The target is the alkaline proteinase inhibitor of Photorhabdus laumondii subsp. laumondii.

Target sequence: SSLVLPHASELKGVWQLSDKHQQCDVLLTDHPLPEGSIWSLNGDNDCLAYMFGEVPAGWRPTPDGLTITDEQGSGLAFFAHEPDGWFARFADGRELMIKPNKTSKKNE

Starting nanobody: QLQLVESGGGLVQAGGSMRLSCAASRNIGGYNMGWHRQAPGKQRELVAKIFFRNTEYADSVKGRFTISRDNTKNTVYLQMNSLKVEDTAVYYCAAWDVLDRGWYWGQGTQVTVSS

All structures and binding effects described here are computed predictions, not measurements.

## Step 1: Gly30 and Leu99

The binder receives methionine in place of Gly30, which grazes target Val14 and Leu27, and phenylalanine in place of Leu99, which contacts target Leu27, Thr29 and His31. Predicted affinity decreases, and the starting design remains the parent. The variant has no reliable placement; either larger side chain may crowd the interface.

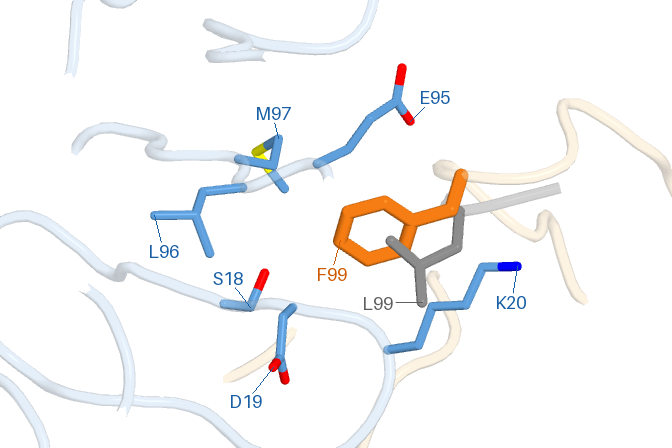
Phenylalanine (orange) in place of Leu99 (gray), with the parent overlaid on the new pose near target Asp19, Lys20 and Met97 (blue). Only one of the repeated predictions is pictured each time, with dashes for its possible hydrogen bonds; some don't hold up in repeat predictions, and the text doesn't count them.

## Step 2: Asn54 and Val98

Threonine replaces Asn54, which hydrogen-bonds to the backbone of target Gly43 and Asn45, and leucine replaces Val98, which rests against target Leu27. The pair is predicted to destabilize the complex and is dropped. The binding mode becomes uncertain, perhaps through lost hydrogen bonds or a poorer fit against Leu27.

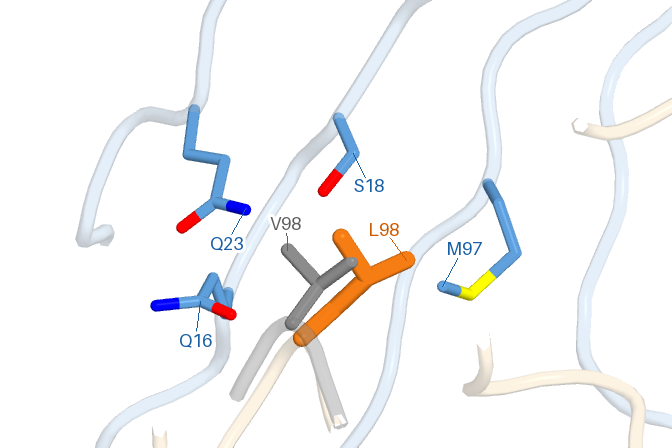
Leucine in place of Val98, with the parent overlaid on the new pose near target Gln16, Gln23 and Met97.

## Step 3: Asn32 and Trp103

This step puts glutamate in place of Asn32 and threonine in place of Trp103, neither of which consistently touches the target. Predicted affinity is essentially unchanged, and the parent stays. The new residues also lack steady contacts. Binder Gln1 and Tyr31 reach target Asn107 and Lys106, respectively, while binder Phe52 leaves target Asn42.

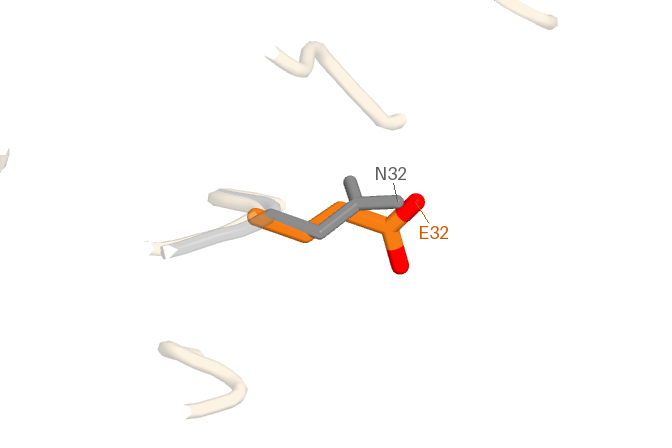
Glutamate in place of Asn32, with no target residue near enough to draw.

## Step 4: Arg53

Lysine takes the place of Arg53, which lies against target Asp44. Predicted affinity decreases, so arginine stays. No dependable pose emerges, suggesting that positive charge alone does not reproduce arginine's fit.

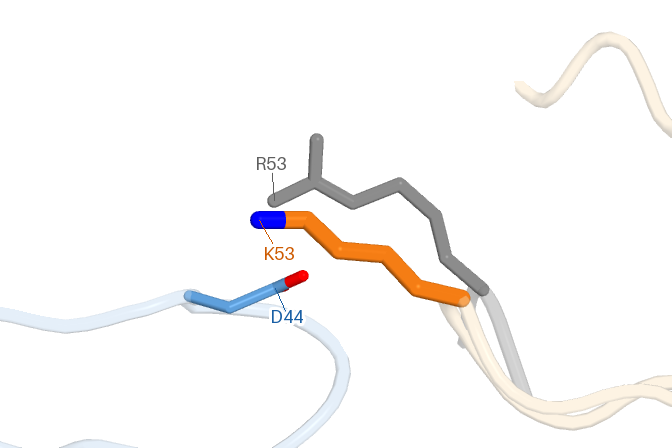
Lysine in place of Arg53, with the parent overlaid on the new pose near target Asp44.

## Step 5: Gly29

The substitution is leucine in place of Gly29, a CDR1 residue that only brushes target Val14. Predicted affinity increases sharply, and the variant becomes the parent.

Leu29 nestles against target Val14, Asp25 and Ser104. Binder Asn27 also gains a hydrogen bond to the backbone of target Thr103, and binder Tyr31 meets target Lys106. Leucine probably fills space that glycine leaves empty, burying the nonpolar Val14, and may also restrain the loop.

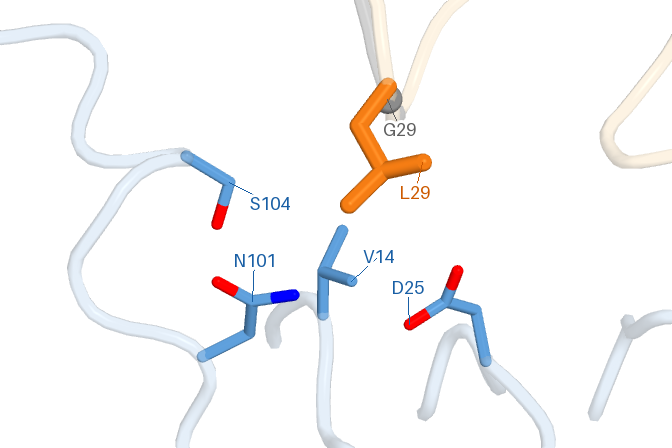
Leucine in place of Gly29, beside target Val14, Asp25, Asn101 and Ser104.

## Step 6: Leu99 and Arg101

CDR3 receives tyrosine in place of Leu99 and glutamine in place of Arg101. Leu99 touches target Lys12 and Thr29, and both its backbone and Arg101 hydrogen-bond to target His31. The pair is predicted to destabilize the complex greatly and is discarded. The pose is unresolved; the bulkier ring, the loss of arginine, or both may disrupt the contacts around His31.

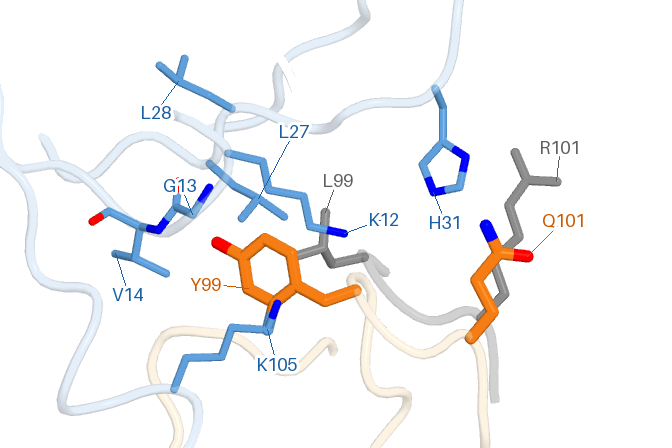
Tyrosine and glutamine in place of Leu99 and Arg101, near target Lys12, Leu27 and His31.

## Step 7: Arg26 and Val98

Tyrosine replaces Arg26, which contacts target Lys106, and serine replaces Val98, the neighbor of target Leu27. A large decrease in predicted affinity follows, and the parent stays. The binder cannot be placed reliably. Small, polar serine would plausibly cover Leu27 poorly, although tyrosine may share responsibility.

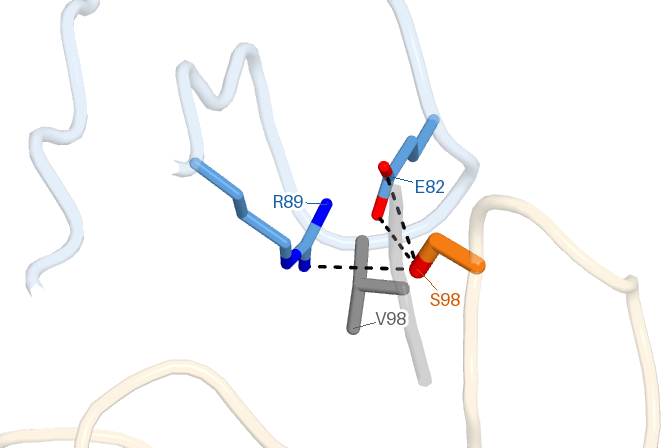
Serine in place of Val98, with the parent overlaid on the new pose near target Glu82 and Arg89.

## Step 8: Asp97 and Leu99

This variant has tyrosine in place of Asp97, which forms a salt bridge with target Lys106, and tryptophan in place of Leu99, which contacts target Lys12, Thr29 and His31. Predicted affinity decreases steeply, and neither is kept. No clear binding mode remains. Losing the charge pair and forcing a large ring into leucine's space are both possible causes.

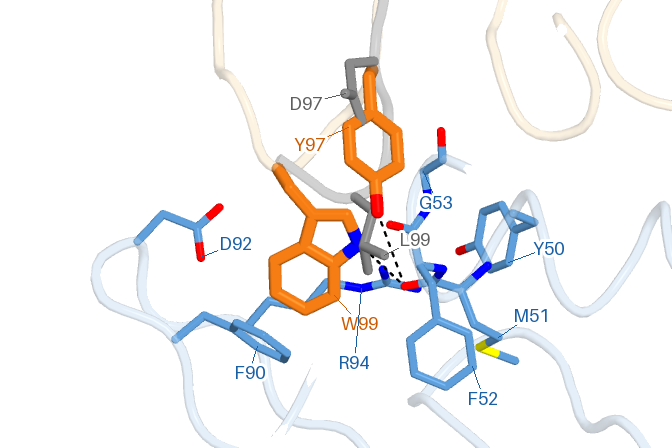
Tyrosine and tryptophan in place of Asp97 and Leu99, with the parent overlaid on the new pose near target Tyr50, Phe52 and Phe90.

## Step 9: Trp96 and Asp97

Tyrosine replaces Trp96, which has no lasting target contact, and glutamate replaces Asp97, the partner of target Lys106. Together they are predicted to stabilize the complex, and both enter the parent.

Glu97 preserves the salt bridge, while Tyr96 makes no steady contact. Binder Tyr31 leaves Lys106, and binder Arg101 loses its hydrogen bond to target His31. Glutamate's longer reach may suit the lysine, but the contacts do not explain the gain, and neither substitution is tested alone.

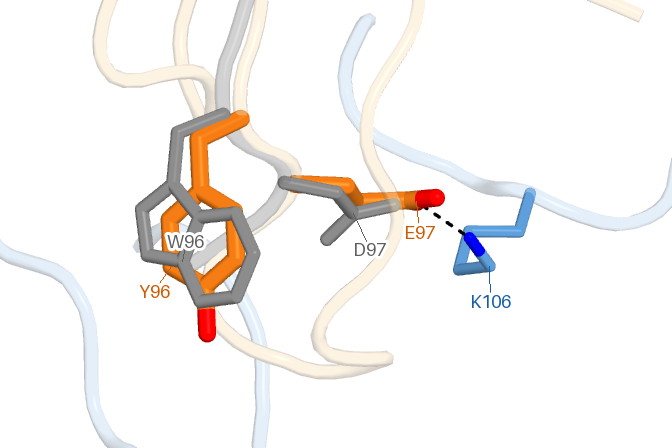
Tyrosine and glutamate in place of Trp96 and Asp97, with target Lys106.

## Step 10: Val98

The binder receives tryptophan in place of Val98, which sits against target Leu27. Predicted affinity decreases greatly, so valine stays. As with the variants carrying leucine or serine here, the pose is uncertain, suggesting that the site suits a compact nonpolar side chain.

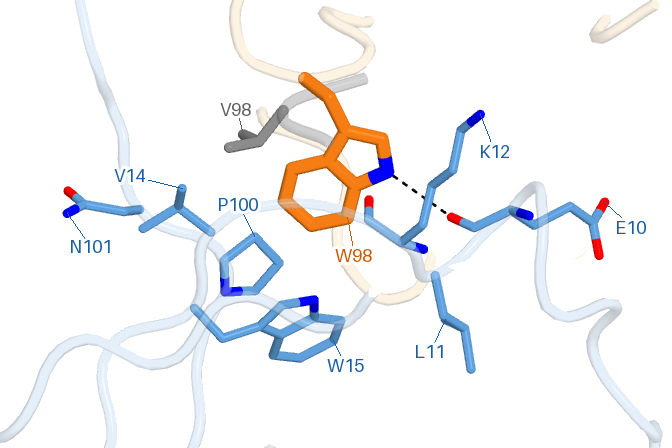
Tryptophan in place of Val98, with the parent overlaid on the new pose near target Lys12, Val14 and Trp15.

## Step 11: Arg53 and Gly102

Glycine replaces Arg53, now salt-bridged to target Asp44, and glutamate replaces Gly102, which has no steady target contact. Predicted affinity increases slightly, and both are carried forward. Gly53 hydrogen-bonds to Asp44 through its own backbone, while Glu102 finds no consistent partner. The new bond may offset the lost salt bridge, though the substitutions' effects cannot be separated.

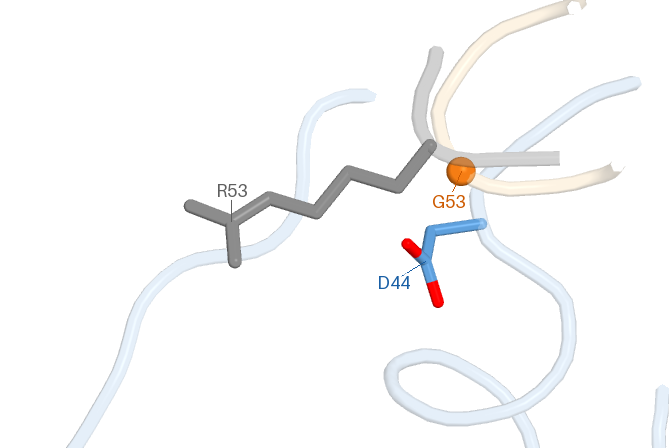
Glycine in place of Arg53, beside target Asp44.

## Step 12: Asn32 and Trp103

Glutamate in place of Asn32 and threonine in place of Trp103 recur on the current parent, where both positions still lack steady target contacts. Predicted affinity holds about level, and neither is retained. The new residues do not engage the target. Elsewhere, binder Glu97 and Asp100 gain salt bridges to target Lys105, binder Asn27 meets target Thr103, and binder Leu29 leaves target Asp25. The added charge pairs may scarcely repay the cost of shedding water.

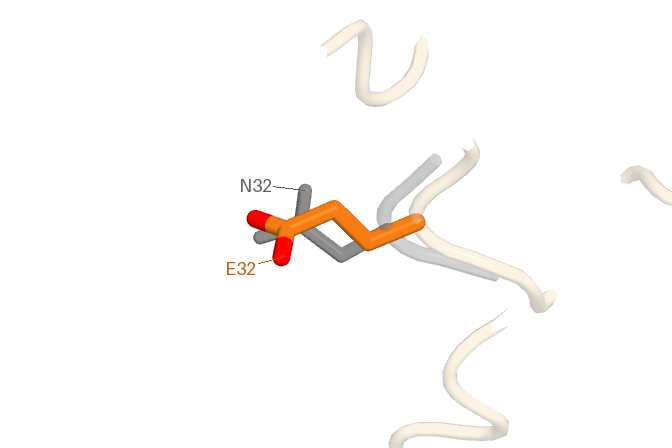
Glutamate in place of Asn32, with no target residue within drawing range.

## Step 13: Asn27

Serine takes the place of Asn27, which leans on target Ser104. Predicted affinity hardly changes, so the parent stays. Ser27 contacts target Lys105 and hydrogen-bonds to it through its own backbone. Binder Arg26 pairs with target Glu108 but also approaches the positive Lys105, so attraction and repulsion may cancel.

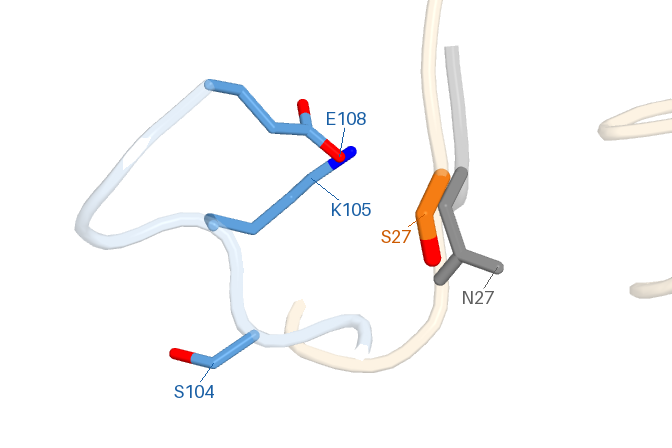
Serine in place of Asn27, near target Ser104, Lys105 and Glu108.

## Step 14: Gly53 and Arg101

Arginine replaces Gly53, whose backbone bonds to target Asp44, and asparagine replaces Arg101, which in this parent both touches and hydrogen-bonds to target His31. Predicted affinity probably decreases, and the parent is kept.

Arg53 restores the salt bridge to Asp44, and binder Asn27 gains contacts with target Glu108. However, Asn101 only skims His31, and binder Leu99 loses its backbone bond to that residue. A looser hold on His31 is a plausible cause, though the return of Arg53 may contribute.

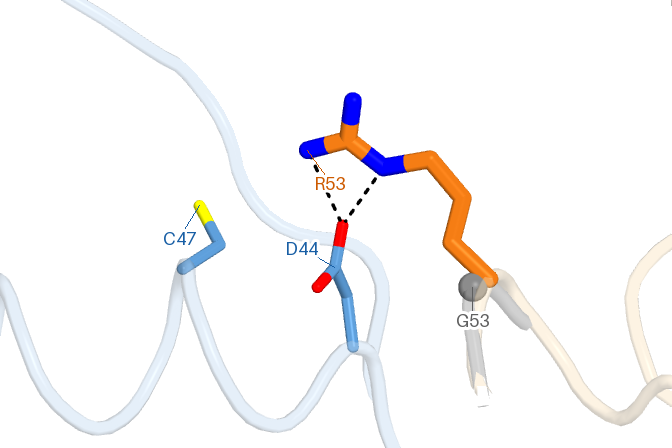
Arginine in place of Gly53, near target Asp44 and Cys47.

## What the predictions favor

The best design comes from step 11: QLQLVESGGGLVQAGGSMRLSCAASRNILGYNMGWHRQAPGKQRELVAKIFFGNTEYADSVKGRFTISRDNTKNTVYLQMNSLKVEDTAVYYCAAYEVLDREWYWGQGTQVTVSS

It carries Leu29, Gly53, Tyr96, Glu97 and Glu102. Its predicted affinity is far above that of the starting design, and its interface is modelled with moderate confidence.

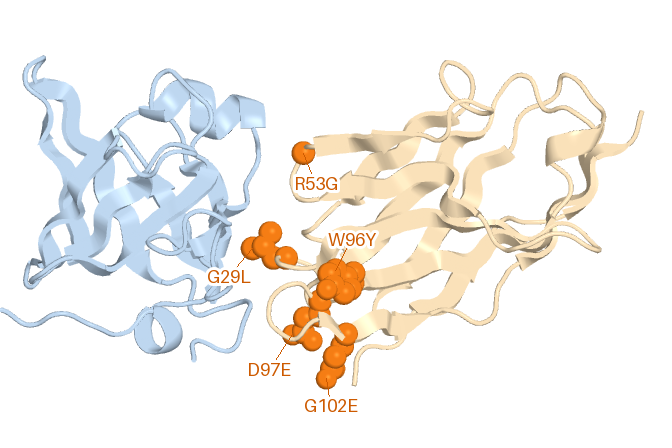
The final complex, with the target pale blue, the binder pale orange and side chains that differ from the start as orange spheres.

The predictions favor nonpolar coverage of the target strands bearing Val14 and Leu27. Leucine at binder position 29 gives the clearest gain, alongside compact Val98 and aliphatic Leu99. Binder Phe51 and Phe52, never varied, add aromatic contacts around target Asn42, with Phe52 also spanning Asp25 to Leu27.

Around this core, the favored binder offers hydrogen bonds from Asn54 and the Gly53 backbone to target Gly43 through Asn45, and a long arginine at 101 against target His31. It also keeps an acidic residue at 97, although the salt bridge to target Lys106 is not a steady feature of the final model.

The predictions disfavor tryptophan at binder position 98 and lysine at 53. Aromatic residues at 99, leucine or serine at 98, and shorter amides at 101 also appear unfavorable, but only paired substitutions support this. Extra salt bridges to the target's C-terminal tail bring no clear predicted benefit.